Design review: a nanobody against Listeria Immunity protein 26

The starting design is a 126-residue nanobody (VHH) with no reliably defined position on its target, Immunity protein 26 from Listeria. All structures and binding outcomes here are computed predictions, not measurements.

Target: MNIDKSKANIDLKKVFKVGSVFQIYLSDINKFAYGFVIKEDGPFNLIAYLNSFTSEALDKEKIHEYINLKKVCMVADSGLTGVLNGEWEKISEVNDRIFSEEEIGQLEYVHARNGGLLRPNEWTYKKIIGDPMSGVMDGETISLKEAKQINNPCGSPGQGWIEGFLTYIAEGKTVVDYLTRII

Starting design: EVQLVESGGGLVQPGGSLRLSCAASGRTFSINVMAWFRQAPGQEREFVAGIQLYDGRTLYADSVRGRFTNSRDNSKNTLYLQMNSLRAEDTAVYYCAAHDGSFRGGEIFAYFMDYWGQGTLVTVSS

The two are predicted to dock like this:
């Protein structure tokens, strides 16, 4: 059955705010994943995704424990299609101060760019600090080895990209592996 | 699944105009960003123009700003690229691409694209 976003009746303000916790079902690997909102600023929606992938849904106490420990595999400025279509189910709400403004400002993001169809093996990696949407031209050029240590993508990925990446991490791969996959 | 089909490419003289079309079909409810990329022989693929469908916001590469205009027809799920004042350096294969995320802060990333068209050739020569 197709989901018709034009008929969605979700009041975003009731569902989406700092501290909201969403359950995500990764159907390709039949596992549950979780994200929680760490910053909301008009069009920008930073969500932290837990480094936990289980066949059965976790209870709220375990989810909150992992959030408080910051057991996170990715932070991304995230598209809201999964929230709007109801596939990312809000299951709880946590305290709004898990990540401080200082900690958010120190987050590192990775950008990867290749030479396109003519030069597909020529990759350049950049590190961006504090704002995943800041100018990548001003980012620090880094090695592949360093790039593989950063799990936070630049830009504002949508539901499909995020679920695909969480599937990659659940299987032990890195964000750079996903960014450099054949498109 | 989504299919993107470009059309409208061809041969045009410098200073001329063309309008490219990208028709989206299939499960298009998940598309929020549509964009044009181009690739000339021996060159890297480059971003040309994009649109965010939710709010209509557009973005243009500096090389085409003021000459190219995105528009859309929501009833047909079609993105248009009006290309005016064409130059020889605009010669390329133009690709339509789409994904369900967003762009903010001035950049559209090729690696977020979930769907790509087959390309349409634009040749600008005397």
């Amino acid at each position: 059955m197709n989901i018709d976003k034009s008929k969605a009746n979700i009041d975003l303000k009731k569902v989406f705010k700092v501290g909201s916790v969403f359950q995500i079902y990764l159907s390709d690997i039949n596992k549950f994943a979780y994200g929680f909102v760490i910053k909301e600023d008009g069009p920008f929606n930073l969500i932290a995704y837990l480094n936990s992938f289980t066949s059965e849904a976790l209870d709220k106490e375990k989810i909150h424990e992992y959030i408080n420990l910051k057991k996170v595999c990715m932070v991304a400025d995230s598209g809201l299609t999964g929230v709007l279509n109801g596939e990312w189910e809000k299951i709880s709400e946590v305290n709004d101060r898990i990540f401080s403004e200082e900690e958010i400002g120190q987050l590192e993001y990775v950008h990867a760019r290749n030479g396109g169809l003519l030069r597909p093996n020529e990759w350049t990696y950049k590190k961006i600090i504090g704002d995943p949407m800041s100018g990548v031209m001003d980012g620090e050029t880094i090695s592949l080895k360093e790039a593989k240590q950063i799990n936070n993508p630049c830009g504002s990925p949508g539901q499909g990209w995020i679920e695909g990446f969480l599937t990659y991490i659940a299987e032990g791969k890195t964000v750079v592996d996903y960014l450099t996959r054949i498109i | 699944e989504v299919q993107l089909v470009e059309s409208g490419g061809g041969l045009v003289q410098p200073g001329g105009s063309l309008r490219l079309s990208c028709a989206a079909s299939g499960r298009t409810f998940s598309i929020n960003v549509m964009a044009w990329f181009r690739q000339a022989p021996g060159q890297e693929r480059e971003f040309v123009a994009g649109i965010q469908l939710y709010d209509g916001r557009t973005l243009y590469a500096d090389s085409v700003r003021g000459r190219f205009t995105n528009s859309r027809d929501n009833s047909k799920n079609t993105l248009y690229l009006q290309m005016n004042s064409l130059r020889a350096e605009d010669t390329a294969v133009y690709y339509c691409a789409a994904h369900d995320g967003s762009f903010r802060g001035g950049e559209i990333f090729a690696y977020f694209m979930d769907y790509w068209g087959q390309g349409t050739l634009v040749t600008v020569s005397s």

Residues are numbered sequentially along each chain, not by an antibody scheme. Each step modifies the baseline, the best design so far.

1. F112A: predicted binding deteriorates versus the baseline. The binder's CDR3 loses an aromatic ring and keeps only a methyl group. Neither version docks reliably, so contacts cannot explain the result, though lost hydrophobic bulk is a plausible cause. Phe112 stays.

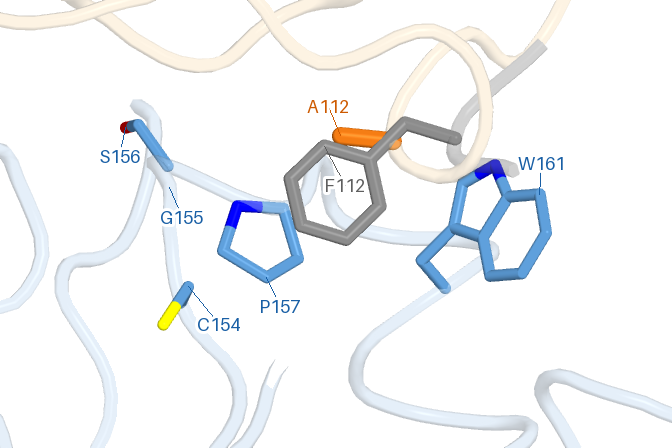
F112A near target Cys154 to Pro157 and Trp161, with the old side chain gray, the new one orange and target residues blue. Only one of the repeated predictions is pictured each time, with dashes for its possible hydrogen bonds; the description keeps to bonds found in a majority of the models.

2. What D114E does is boost predicted binding. The nanobody now takes a defined position, with its CDR3 Glu114 resting against target Gly160 and hydrogen bonding to the backbone of target Trp161. The charge is unchanged, so the extra methylene probably supplies useful reach. D114E enters the baseline.

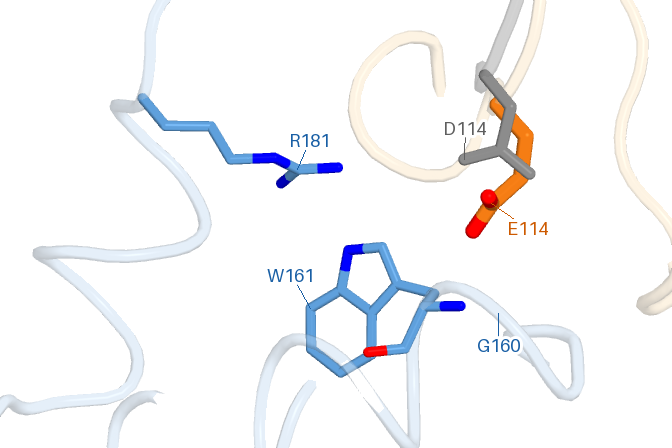
D114E with target Gly160, Trp161 and Arg181.

3. Once F103V is introduced, the nanobody becomes a weaker binder in the prediction. Both side chains at this CDR3 position only graze target Met133, so the contacts do not account for the loss. Phe103 is kept.

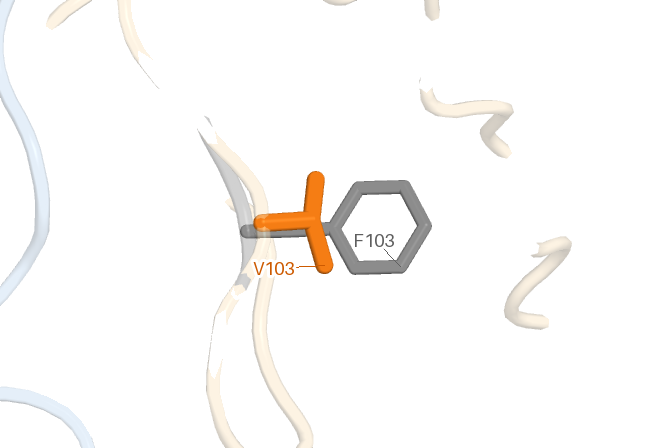
F103V, with no target residue close enough to draw.

4. F109V: modelled binding falls below the baseline. Phe109 in CDR3 lies against target His111, Val136 and Gly155, whereas the valine variant has no dependable placement. A short, branched side chain probably cannot span the patch that the ring covers. Phe109 remains.

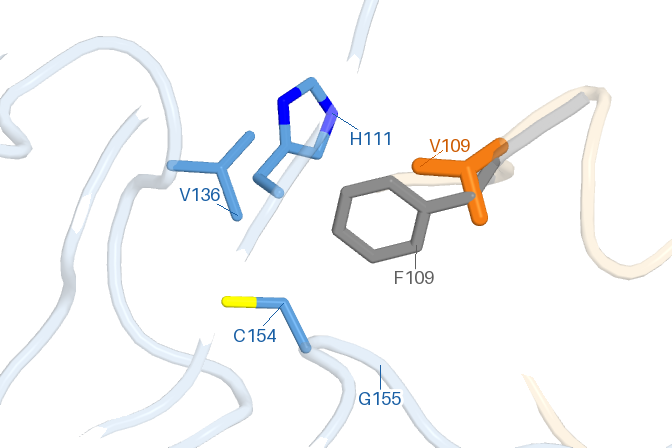
F109V with target His111, Val136, Cys154 and Gly155.

5. What R27Q/G101F/Y111S does is sharply reduce predicted binding. In the baseline, CDR1 Arg27 forms a salt bridge with target Glu87, and CDR3 Gly101 skims target Ser156 to Gly158. Binder Tyr111 rests on target His111 and Leu179, and its backbone hydrogen bonds to target Trp161. The variant no longer docks reliably and is dropped. Lost charge, crowding and a missing ring could each contribute.

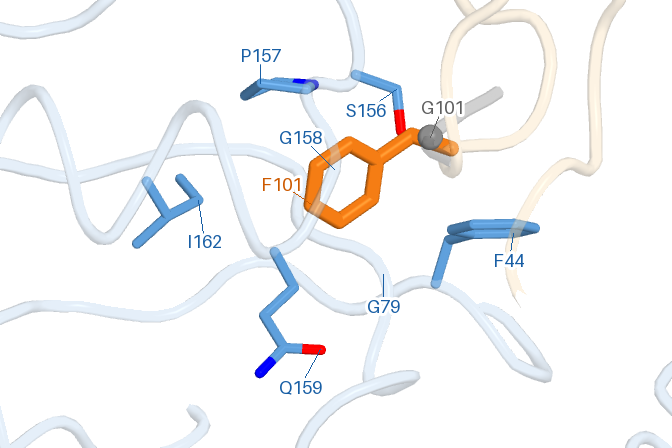
G101F laid onto the earlier design's pose, near target Phe44, Gly79, Ser156 to Gln159 and Ile162.

6. Once S30T/D100G/S102Y is introduced, the nanobody is predicted to bind far more tightly. In CDR1, Thr30 brushes target Asn85, where serine had no lasting contact. In CDR3, Gly100 gives up the aspartate's packing on target Gly158 and Gln159 and its hydrogen bond to the Gln159 backbone, and only grazes target Thr81 and Gly158. Binder Tyr102, like the serine before it, meets target Phe44 and bonds backbone to backbone with target Ser156. The nanobody shifts: its Tyr111 gains a hydrogen bond to the backbone of target Cys154, while its Glu114 loses the one to target Trp161. A more flexible loop and a larger ring may improve the fit, but no single substitution can be credited. All three are carried forward.

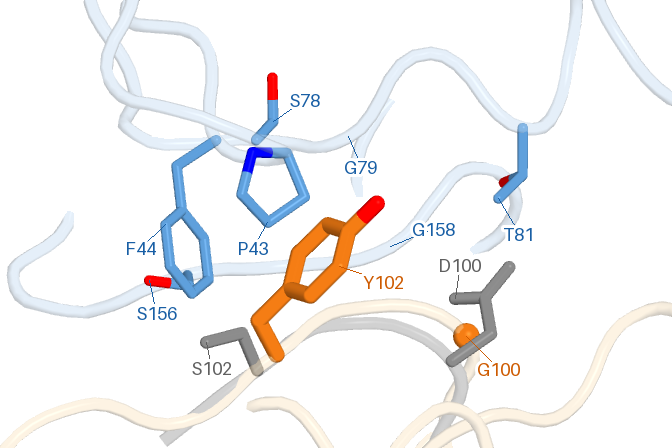
S102Y and D100G with target residues including Phe44, Thr81, Ser156 and Gly158.

7. G101R: computed binding deteriorates steeply versus the baseline. Binder Gly101 lies lightly along target Ser156, Pro157 and Gly158, and with arginine the complex loses its defined arrangement. There may be no room for a side chain, or the loop may need glycine's backbone freedom. Gly101 stays.

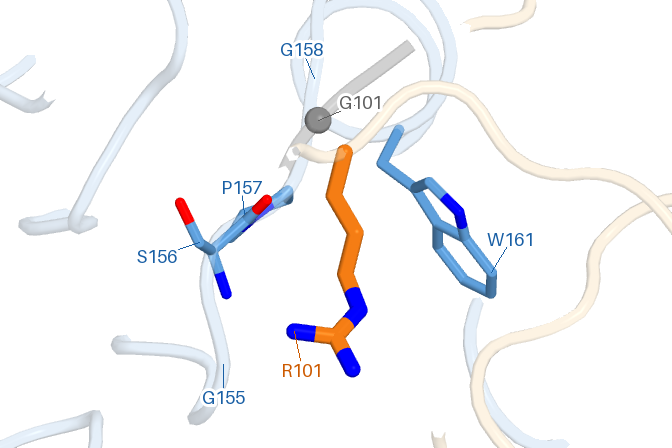
G101R with target Gly155 to Gly158 and Trp161.

8. What Y102K/Y111V/E114D does is greatly reduce expected binding. It removes the binder rings that meet target Phe44, His111 and Leu179, along with the Tyr111 hydroxyl, which can hydrogen bond to target His111 and Cys154. It also shortens the glutamate lying on target Gly160 and Trp161. No reliable placement remains, and the three effects cannot be separated, although E114D reverses the gain of step 2. The baseline stands.

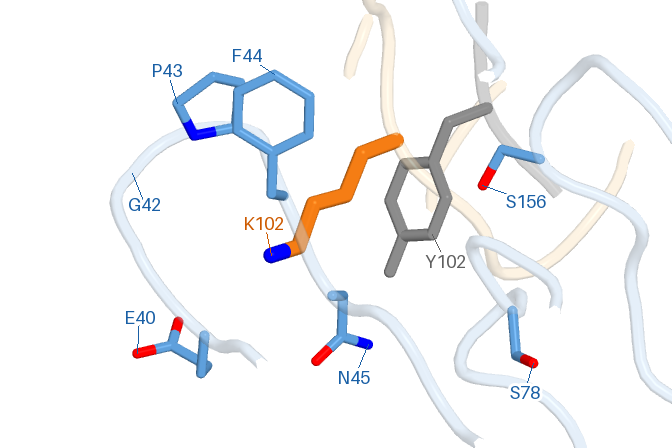
Y102K with target residues including Glu40, Pro43, Phe44 and Ser156.

9. Once E107S is introduced, predicted binding is neither appreciably tighter nor weaker. CDR3 Glu107 forms a salt bridge with target Arg113, while serine makes no persistent contact. This pair apparently adds little, perhaps because water solvates the separate charges about as well. The baseline keeps Glu107.

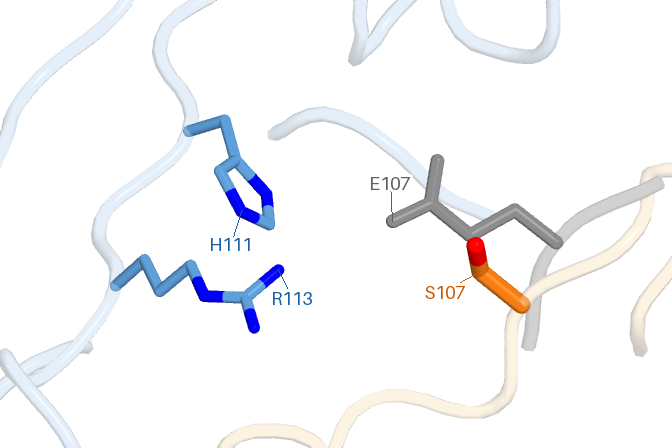
E107S with target His111 and Arg113.

10. Y102P: predicted binding drops far below the baseline. Binder Tyr102 sits against target Phe44 and shares a backbone hydrogen bond with target Ser156, whereas the proline variant finds no clear position. Unlike serine and tyrosine, proline lacks an amide hydrogen and restricts the backbone, which probably disrupts that pairing. Tyr102 is retained.

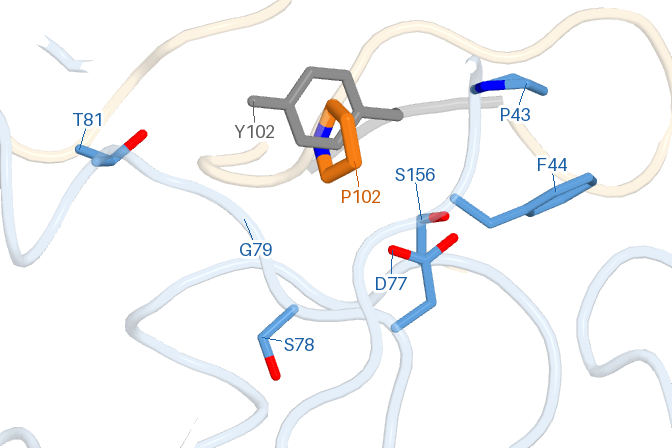
Y102P with target residues including Pro43, Phe44, Thr81 and Ser156.

11. What R27I/G101S/Y102T does is severely weaken modelled binding. The binder loses the charge that pairs with target Glu87, adds a side chain beside target Ser156 to Gly158, and gives up its ring on target Phe44. Its placement becomes uncertain, and any of the three may be responsible. None is kept.

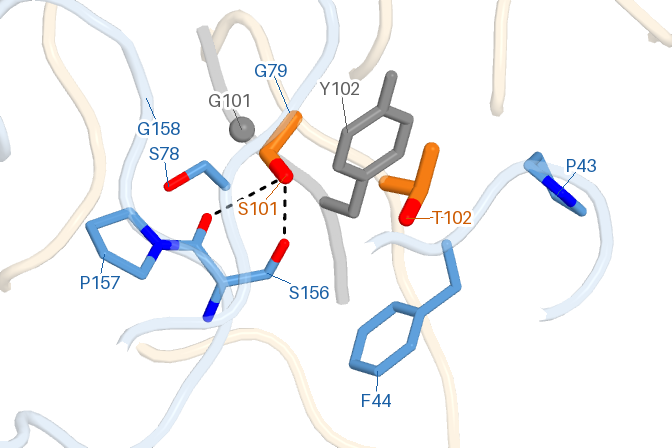
Y102T and G101S with target residues including Phe44 and Ser156 to Gly158.

12. Once R27G is introduced, the nanobody is expected to be a much weaker binder. The salt bridge to target Glu87 disappears, and glycine offers no stable contact in its place. Unlike the pair in step 9, this one seems important, although glycine may also loosen CDR1. Arg27 stays.

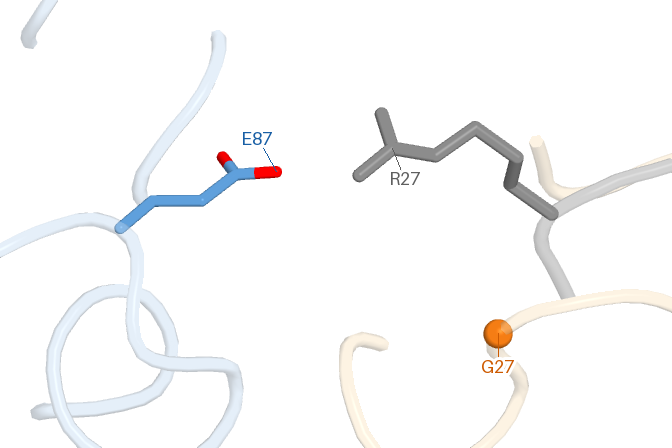
R27G with target Glu87.

13. G101Q/F109V/F112T: predicted binding deteriorates drastically versus the baseline. Binder Phe109 covers target His111 and Gly155, and binder Phe112 spreads over target Pro153 to Pro157 and Trp161. With both rings gone and glutamine replacing binder Gly101, no dependable complex emerges. This agrees with the earlier losses at these positions without isolating a cause. The set is discarded.

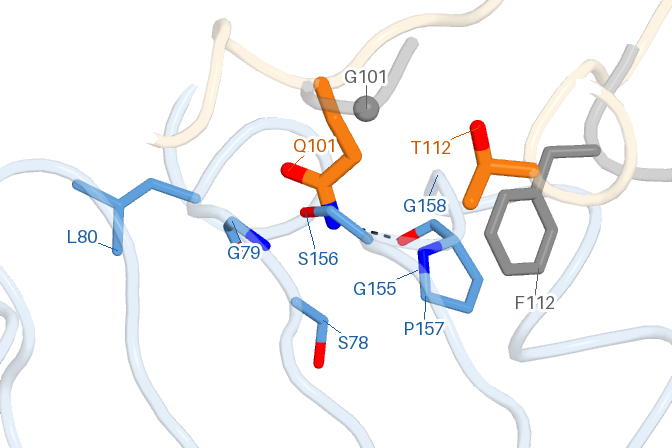
F112T and G101Q with target Ser78 to Leu80 and Gly155 to Gly158.

14. What H99D does is cut computed binding sharply. CDR3 His99 only skims target Ser156 and Gly158, and aspartate keeps just the latter contact. Elsewhere, binder Tyr111 loses its hydrogen bond to the backbone of target Cys154, while binder Tyr54 gains contact with target Lys5. The direct contacts seem too light to explain so large a loss, suggesting an effect on loop shape. His99 remains.

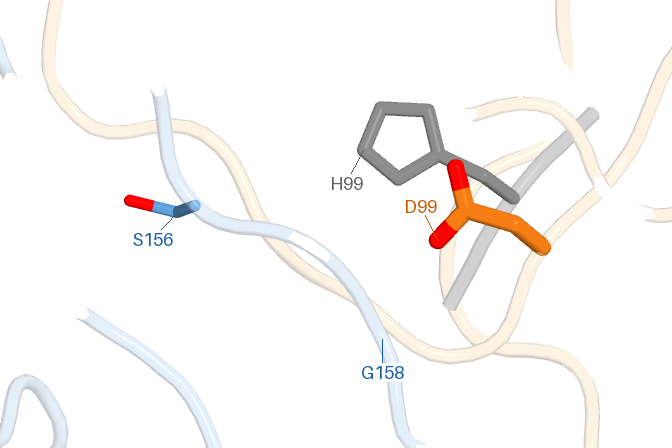
H99D with target Ser156 and Gly158.

15. Once F112L is introduced, the nanobody becomes a tighter binder in the model. Leucine keeps the packing on target Gly155, Ser156, Pro157 and Trp161 but releases target Pro153 and Cys154, and binder Tyr111 loses its hydrogen bond to target His111. These losses do not explain the gain. Leucine may fit more comfortably while retaining the hydrophobic bulk that alanine lacks. F112L joins the baseline.

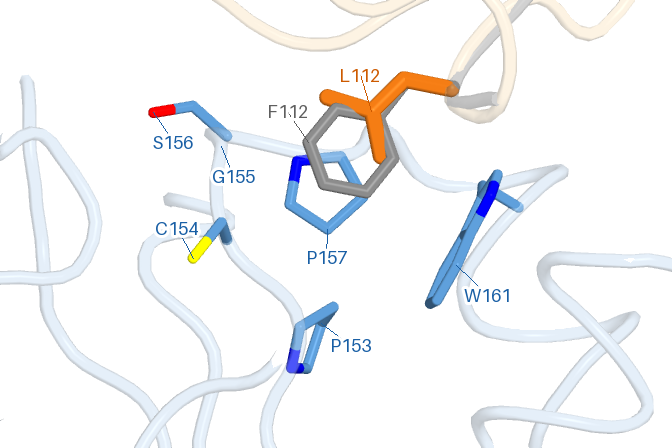
F112L with target Pro153 to Pro157 and Trp161.

16. F29T: predicted binding declines versus the baseline. CDR1 Phe29 rests on target Asn85, whereas threonine only brushes target Asn2, Thr81 and Asn85. Binder Tyr102 also loses its packing on target Thr81, so the Phe29 ring may help seat both loops. The substitution is not kept.

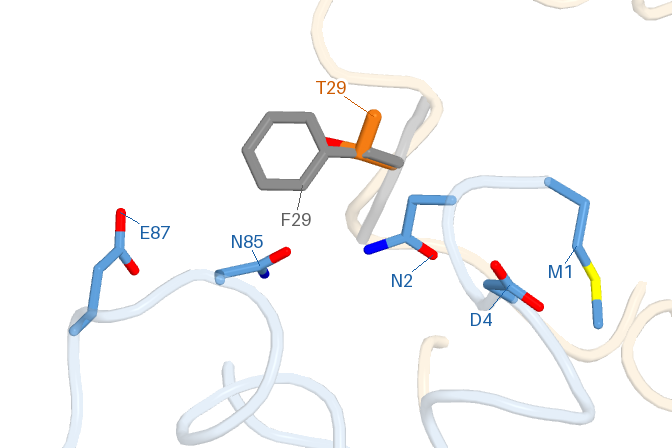
F29T with target Met1, Asn2, Asp4, Asn85 and Glu87.

The best design overall comes from step 15 and carries S30T/D100G/S102Y/F112L/D114E. It is predicted to bind far better than the start, with a confidently modelled interface.

Final design: EVQLVESGGGLVQPGGSLRLSCAASGRTFTINVMAWFRQAPGQEREFVAGIQLYDGRTLYADSVRGRFTNSRDNSKNTLYLQMNSLRAEDTAVYYCAAHGGYFRGGEIFAYLMEYWGQGTLVTVSS

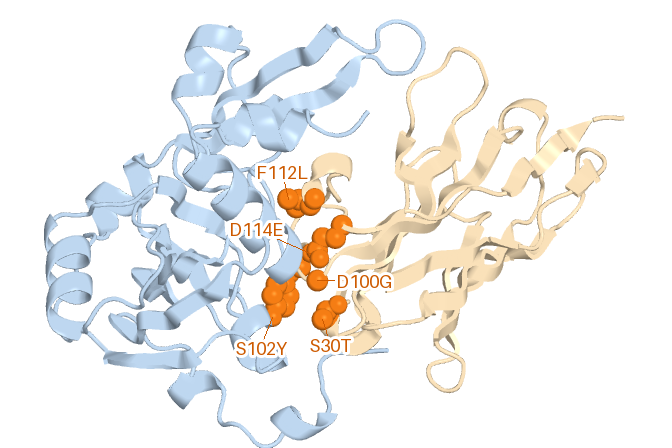
The final complex, with the target pale blue, the binder pale orange and side chains that differ from the start as orange spheres.

The predictions favor a CDR3 that lies closely along target Cys154 to Trp161. Binder position 109 suits an aromatic ring against target His111 and Val136. Position 111 suits tyrosine, which meets target His111 and Leu179 and hydrogen bonds to target Cys154 and Trp161, although it is only varied alongside other positions. Binder position 112 prefers a sizeable hydrophobe, with leucine ahead of phenylalanine, and 114 prefers glutamate to aspartate. Binder Thr30, Gly100 and Tyr102 are favored as a set, with the tyrosine on target Phe44 and its backbone paired with target Ser156.

In CDR1, the predictions favor arginine at 27 for target Glu87 and a ring at 29 for target Asn85. The final model also has salt bridges from binder Arg104 to target Asp41 and Asp77 and from framework Glu44 to target Arg113, while binder Gln39 and Tyr54 meet target Leu117 and Pro43, respectively. None of these four binder residues is tested by substitution, and the salt bridge made by binder Glu107 appears dispensable.

The binder changes to avoid, on these predictions, are any added bulk at 101, proline at 102, aspartate at 99, loss of Arg27, and small side chains at 29, 103, 109 or 112. Light contact does not make a position free to change: binder His99, Gly101 and Phe103 hardly meet the target, yet the replacements tried at each lower predicted binding.